# Redesigning a nanobody against a cohesin domain-containing protein

Target, a cohesin domain-containing protein: MASGIKGSSKPSGGTPTYATTALVTATATTTLILAVCNQTAAADTIKVAVIPASVSTSSGAIADQYYIEFDFSLGANTSFERTGITLESGARLIVGSGAGSCSFVAYGLES

Starting nanobody, numbered sequentially: QVQLVESGGGSAQPGGSLRLSCAVSGSGITPLMRGWFRQAPGKQRELVARILRGNDPTNYADSVKGRFTISRDNGWNTVYLQSNSLKPEDSAVYYCNVRAVNPERFRIGQYWGQGTQVTVSS

Predicted starting complex, target first:
Amino acid sequence: MASGIKGSSKPSGGTPTYATTALVTATATTTLILAVCNQTAAADTIKVAVIPASVSTSSGAIADQYYIEFDFSLGANTSFERTGITLESGARLIVGSGAGSCSFVAYGLES
Amino acid sequence: QVQLVESGGGSAQPGGSLRLSCAVSGSGITPLMRGWFRQAPGKQRELVARILRGNDPTNYADSVKGRFTISRDNGWNTVYLQSNSLKPEDSAVYYCNVRAVNPERFRIGQYWGQGTQVTVSS
């Protein structure tokens, strides 16, 4: 059973797509904790999407049903944590921020 | 029990430096986010500096940018705040903070130190 940091990035601003490099691509069933830090003195928004392994789409807008956070407002210099994200093997966690001000880290436990 | 042990606070003259340290201990926790906050009398507690585990991005209050540096040891057991070019307005109680995975519940727990006084003479 492997645990540890599964991904870390500061995406450039804008809406993510299926082509956005995933924060995590799971290789086993993985339960994640996501931590996010807004690194600026201005508010930003975040999007967090879970893409099932059965979805092979590689470009274009992420379908609405895959978002678990859509434009959640994250205030200046603040942080956000989300628990309870479980990825099946082959699933992806894709994240983004509106202004590109937010850094993301995912900690996971594989089973 | 999770414990945070702060050190390095005290008095300084304007333009001086202090290095704050905060060690975390406790069974099985995994720090994800470490930070320093401060509270001056009559003011709300404010972020000073934060470091996020992974690629170690840092985040500073505008009032300390270029003067303060947050860093960590390799094991994420200790974080440091190198506080240079100190000003009287930096006087406050400084609190270290950790947000860490709590292994018993697989949730993020938040923990605070007791605070250490930094006093910069005017």

All structures and binding effects here were computed, not measured.

## Step 1: P103E

Pro103, in the binder's CDR3, had no steady target contact. The P103E variant was predicted to bind far more tightly and became the parent sequence. Glu103 packed against the target's Tyr107 and hydrogen-bonded to it, probably helping because it offered an acceptor that proline lacks.

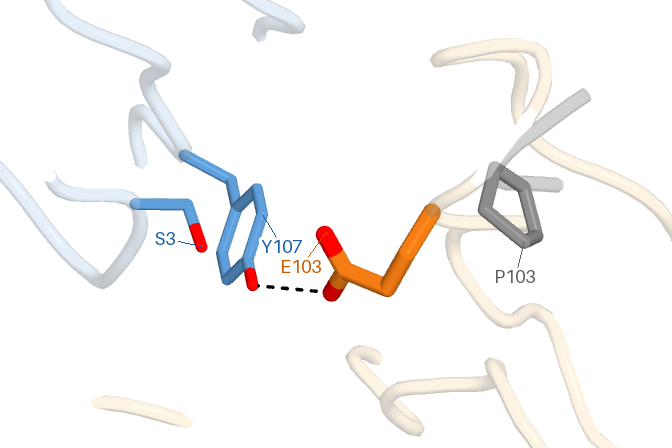
P103E near the target's Ser3 and Tyr107, with the old side chain gray, the new one orange and target residues blue. Dashes in these pictures mark polar contacts in a single prediction; some don't hold up in repeat predictions, and the text doesn't count them.

## Step 2: P57R

CDR2's Pro57 rested against the target's Gln39 and Ser103. With arginine there, the modelled nanobody bound much less readily. Arg57 lay against the target's Lys10, suggesting charge repulsion, and the binder's Asn55 lost a hydrogen bond to target Ser8.

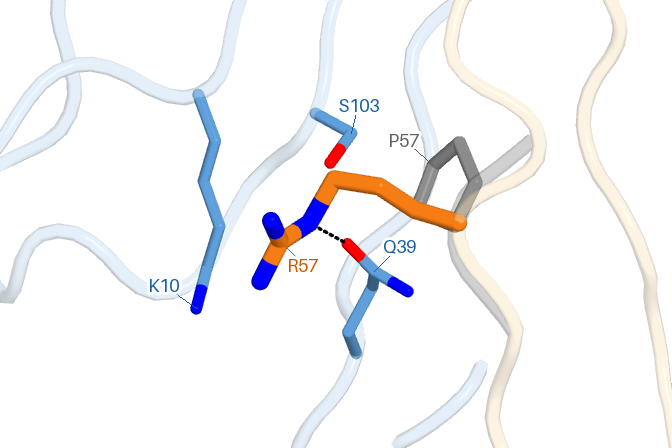
P57R with the target's Lys10, Gln39 and Ser103.

## Step 3: R50W and F106L

CDR2's Arg50 touched the target's Cys37 and hydrogen-bonded to its Asn77 backbone, while CDR3's Phe106 covered target residues 31–33 and 107–109. The prediction, in short, was much worse. No reliable complex emerged, so neither substitution could be singled out, though one removed a charged donor and the other shrank a broad aromatic surface.

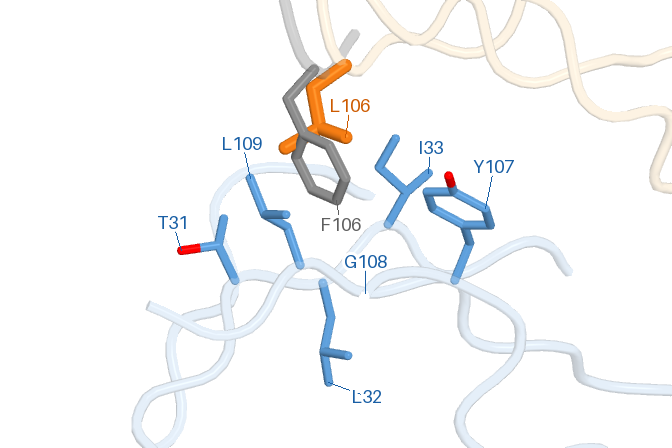
F106L with the target's Thr31 to Ile33 and Tyr107 to Leu109.

## Step 4: R50H

Here Arg50, with its links to the target's Cys37 and Asn77, was replaced alone. Modelled binding dropped sharply. The nanobody shifted, and His50 lay against the target's Gln39 instead. Histidine was probably too short to reach the Asn77 backbone.

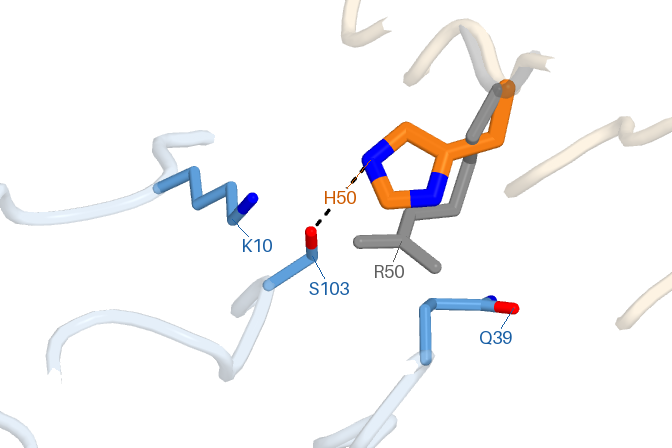
R50H, with the old binder laid onto the new pose, near the target's Lys10, Gln39 and Ser103.

## Step 5: L32R and E103I

The binder's Leu32, in CDR1, and Glu103 both touched the target's Tyr107, the latter also through a hydrogen bond. Expected binding was far weaker than for the parent sequence. The complex could not be modelled with confidence. Either a charge in place of leucine or the loss of glutamate's acceptor could have been responsible.

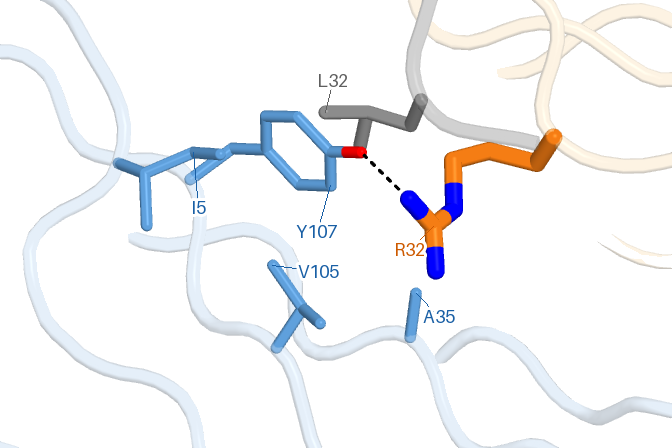
L32R with the target's Ile5, Ala35, Val105 and Tyr107.

## Step 6: R105E and I108M

In CDR3, Arg105 made no lasting contact, and Ile108 leaned on the target's Ile33 and Glu81. The variant was predicted to bind more tightly, and both substitutions were carried forward. Glu105 likewise found no steady partner, and Met108 kept the same neighbours. Elsewhere, the binder's Arg99 and Glu103 gained hydrogen bonds to target Ser79 and Ser3, respectively. The loop may have settled better, but neither substitution was tested alone.

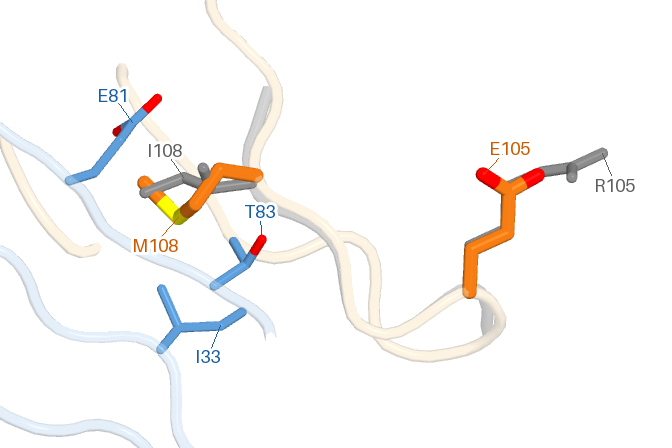
R105E and I108M with the target's Ile33, Glu81 and Thr83.

## Step 7: G54A and R99L

CDR2's Gly54 grazed the target's Ser8, and CDR3's Arg99 hydrogen-bonded to its Ser79. The altered nanobody was predicted to bind much less readily. Leu99, whose side chain cannot hydrogen-bond, only brushed Ser79. Ala54 lightly touched target Ile5 and Ser8, while the binder's Asn55 lost two backbone-involving hydrogen bonds to Ser8. Both polar losses plausibly contributed.

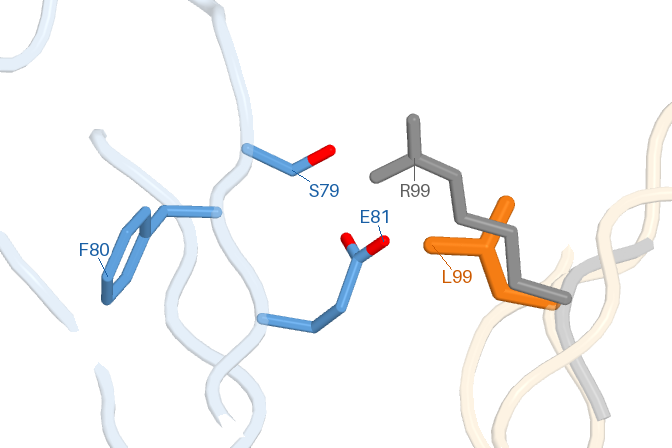
R99L with the target's Ser79, Phe80 and Glu81.

## Step 8: L52Y

CDR2's Leu52 nestled against the target's Cys37, Ser103 and Val105. The computed verdict was far worse. Of these, Tyr52 kept only Cys37, and the binder's Glu103 lost its bond to target Ser3. The rigid ring apparently fitted this strand surface less well than leucine.

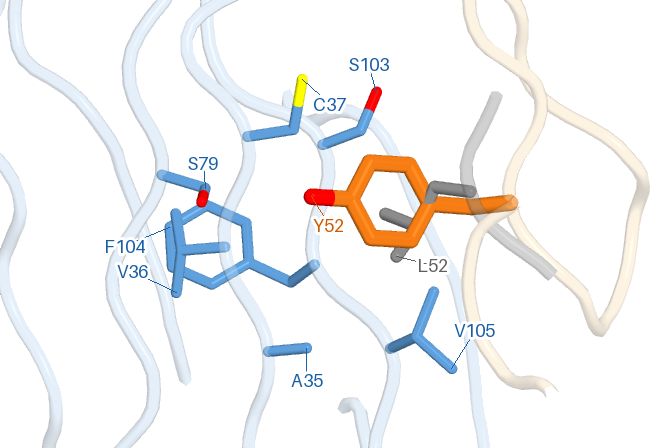
L52Y with the target's Cys37, Ser103 and Val105.

## Step 9: G54L

The binder's Gly54, at the fringe of target Ser8, was now changed alone. Binding fell steeply in the model. Leu54 packed against the target's Ile5 and Ser8, but Asn55 lost the same two bonds as with alanine. Glycine may allow a loop shape that residues with side chains disturb.

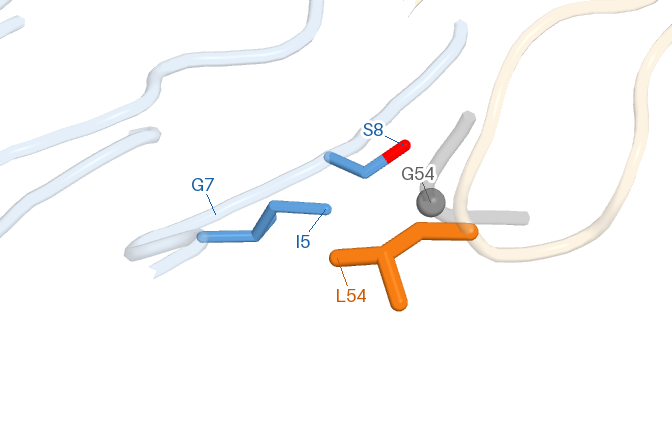
G54L with the target's Ile5, Gly7 and Ser8.

## Step 10: L52I and P57Q

The binder's Leu52 met the target's Cys37, Ser103 and Val105, and Pro57 also touched that serine. This variant was expected to bind more weakly than the parent sequence. Ile52 retained only Cys37, Gln57 made just glancing contacts, and Asn55 lost its hydrogen bonds to target Ser8. Isoleucine's earlier branch point or the loss of proline's rigidity may have unsettled CDR2.

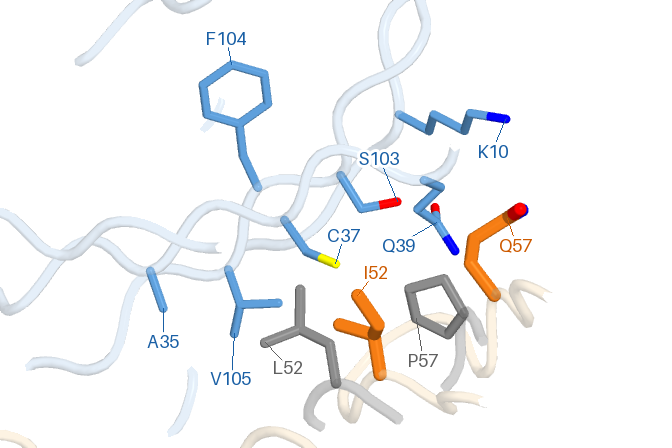
L52I and P57Q with the target's Lys10, Cys37, Gln39, Ser103 and Val105.

## Step 11: L52S and T58R

Leu52 was replaced together with CDR2's Thr58, whose backbone hydrogen-bonded to the target's Gln39. The predicted complex was much less tight. Ser52 bonded to Gln39 but gave up leucine's packing, Arg58 scarcely reached Gln39, and Asn55 again lost its bonds to target Ser8. One new polar contact apparently could not offset these losses.

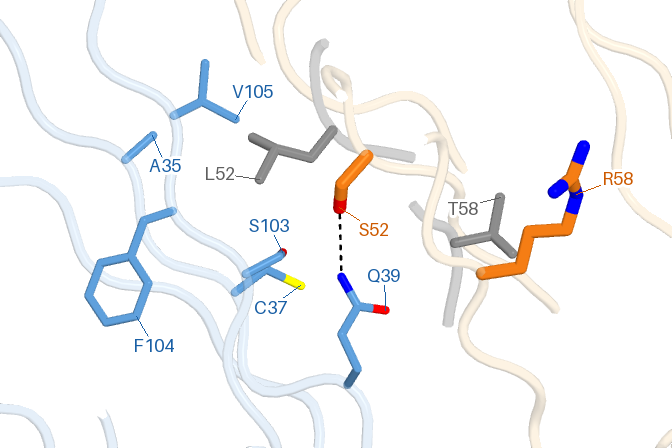
L52S and T58R with the target's Cys37, Gln39, Ser103 and Val105.

## Step 12: L52I and E103P

Isoleucine again replaced Leu52, while the binder's Glu103, hydrogen-bonded to target Ser3 and Tyr107, reverted to proline. The modelled binder engaged the target far less readily. Ile52 again held only the target's Cys37, and Pro103 merely skimmed Tyr107. The larger decline than in step 10 fitted the value of glutamate seen in step 1.

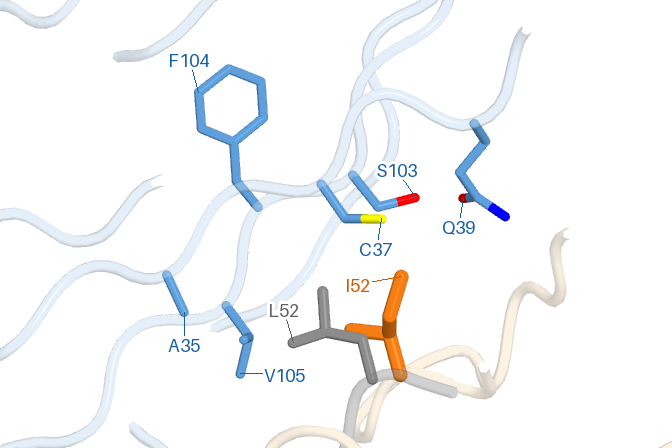
L52I with the target's Cys37, Ser103 and Val105.

## Step 13: L52W and N55Q

Leu52 was changed alongside Asn55, CDR2's hydrogen-bonding link to the target's Ser8. Put briefly, the prediction was much worse. Trp52 spread over the target's Ala35, Val36, Cys37, Ser79 and Val105, but Gln55 formed none of asparagine's bonds, and the binder's Leu32 left target Tyr107. The bulky ring or the longer amide may have displaced neighbouring contacts.

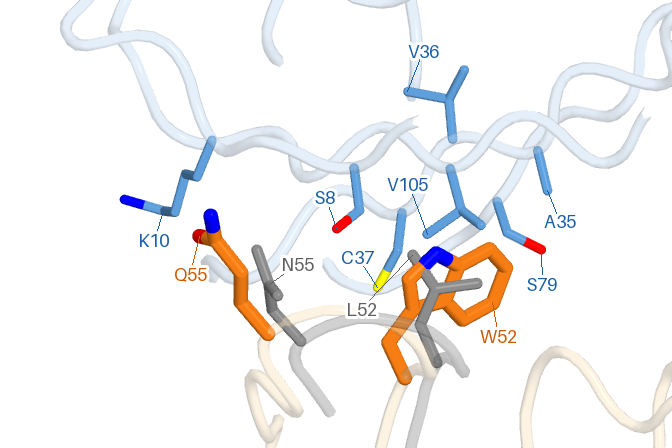
L52W and N55Q with the target's Ser8, Lys10, Ala35 to Cys37, Ser79 and Val105.

## Step 14: L52V and V101L

This step shortened Leu52 and lengthened CDR3's Val101, which lay against the target's Ile33 and Tyr107. Computed binding dropped heavily. With no dependable pose, there were no contacts to explain why, although both changes altered hydrophobic shape within the interface.

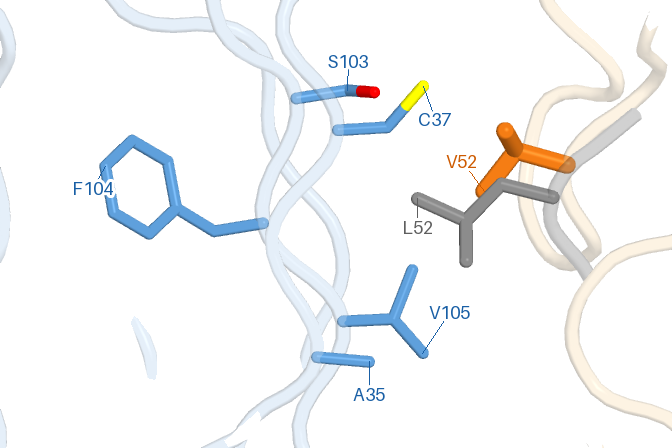
L52V with the target's Ala35, Cys37, Ser103 and Val105.

## Step 15: L52Y and E103V

Tyrosine again replaced Leu52, and valine replaced the binder's Glu103, the partner of target Ser3 and Tyr107. Binding was expected to be far weaker than for the parent sequence. No trustworthy complex was found. Tyr52 had already been unfavorable alone, and losing glutamate's hydrogen bonds may have added to that.

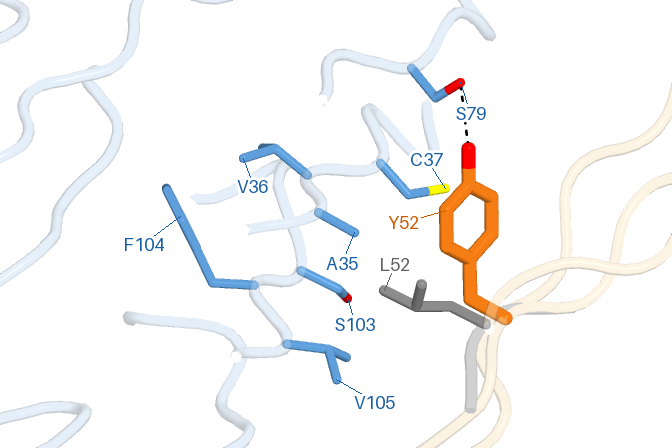
L52Y with the target's Cys37, Ser79, Ser103 and Val105.

## Step 16: M33F and R34M

In CDR1, Met33 touched the target's Cys37 and Ser79, while Arg34 had no stable contact. The variant was predicted to bind more tightly and became the parent sequence. Phe33 sat against target Ala35 and Ser79, and Met34 found no steady partner. The binder's Pro57 gained contact with Cys37 as Arg50 lost it, and Asn55 gave up one bond to target Ser8. The ring may have fitted well over these small residues, though an indirect effect of Met34 was also possible.

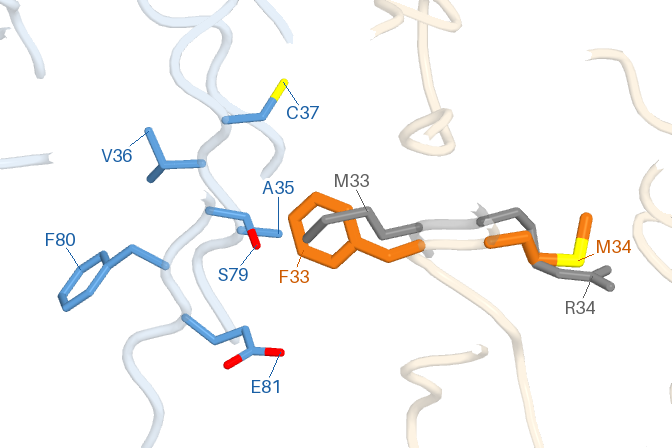
M33F and R34M with the target's Ala35, Cys37 and Ser79.

## Step 17: P57L and N59S

In CDR2, Pro57 touched the target's Cys37, Gln39 and Ser103, and Asn59 hydrogen-bonded to target Asn77 and the Asn38 backbone. With both replaced, the nanobody was predicted to bind much less readily. Leu57 met the target's Lys10 instead, and Ser59 bonded to Gln39. Serine was probably too short to bridge asparagine's partners, while leucine lacked proline's compact ring.

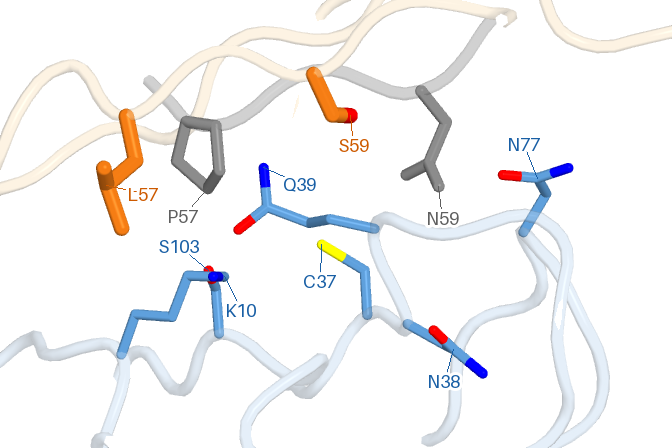
P57L and N59S with the target's Lys10, Cys37, Asn38, Gln39, Asn77 and Ser103.

## What this target wants

The best design came from step 16 and carried M33F, R34M, P103E, R105E and I108M. Its interface was modelled with confidence, and it was predicted to bind far better than the starting nanobody.

Final sequence: QVQLVESGGGSAQPGGSLRLSCAVSGSGITPLFMGWFRQAPGKQRELVARILRGNDPTNYADSVKGRFTISRDNGWNTVYLQSNSLKPEDSAVYYCNVRAVNEEEFRMGQYWGQGTQVTVSS

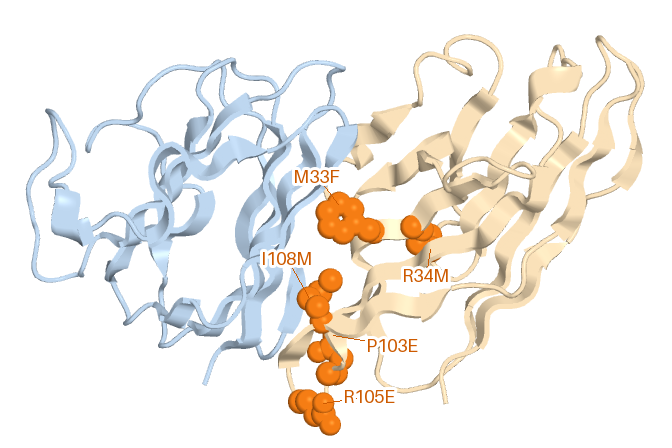
The final complex, with the target pale blue, the binder pale orange and side chains that differ from the start as orange spheres.

Around the target's Tyr107 and Ile33, the predictions favor hydrophobic cover from the binder's Leu32, Val101 and Phe106, with hydrogen bonds from Thr30 and Glu103. That glutamate, which also reached target Ser3, was the only gain traced to a single substitution.

On the target's Ala35, Cys37 and Val105, they favor leucine at binder position 52, with Phe33 nearby. Every design that replaced Leu52 fared worse, although only tyrosine was tested alone. Phe33 with Met34, and Met108 with Glu105, were supported only as pairs.

For the polar contacts, they favor the binder's long Arg50 reaching the target's Asn77 backbone and Arg99 pairing with Ser79 and Glu81. They also favor short amides, with Asn55 at target Ser8 and Asn59 between Asn38 and Asn77, in a CDR2 that keeps Gly54 and Pro57.

The predictions argue against positive charge near the target's Lys10, shortening these polar side chains, and adding bulk to CDR2 at the cost of existing contacts.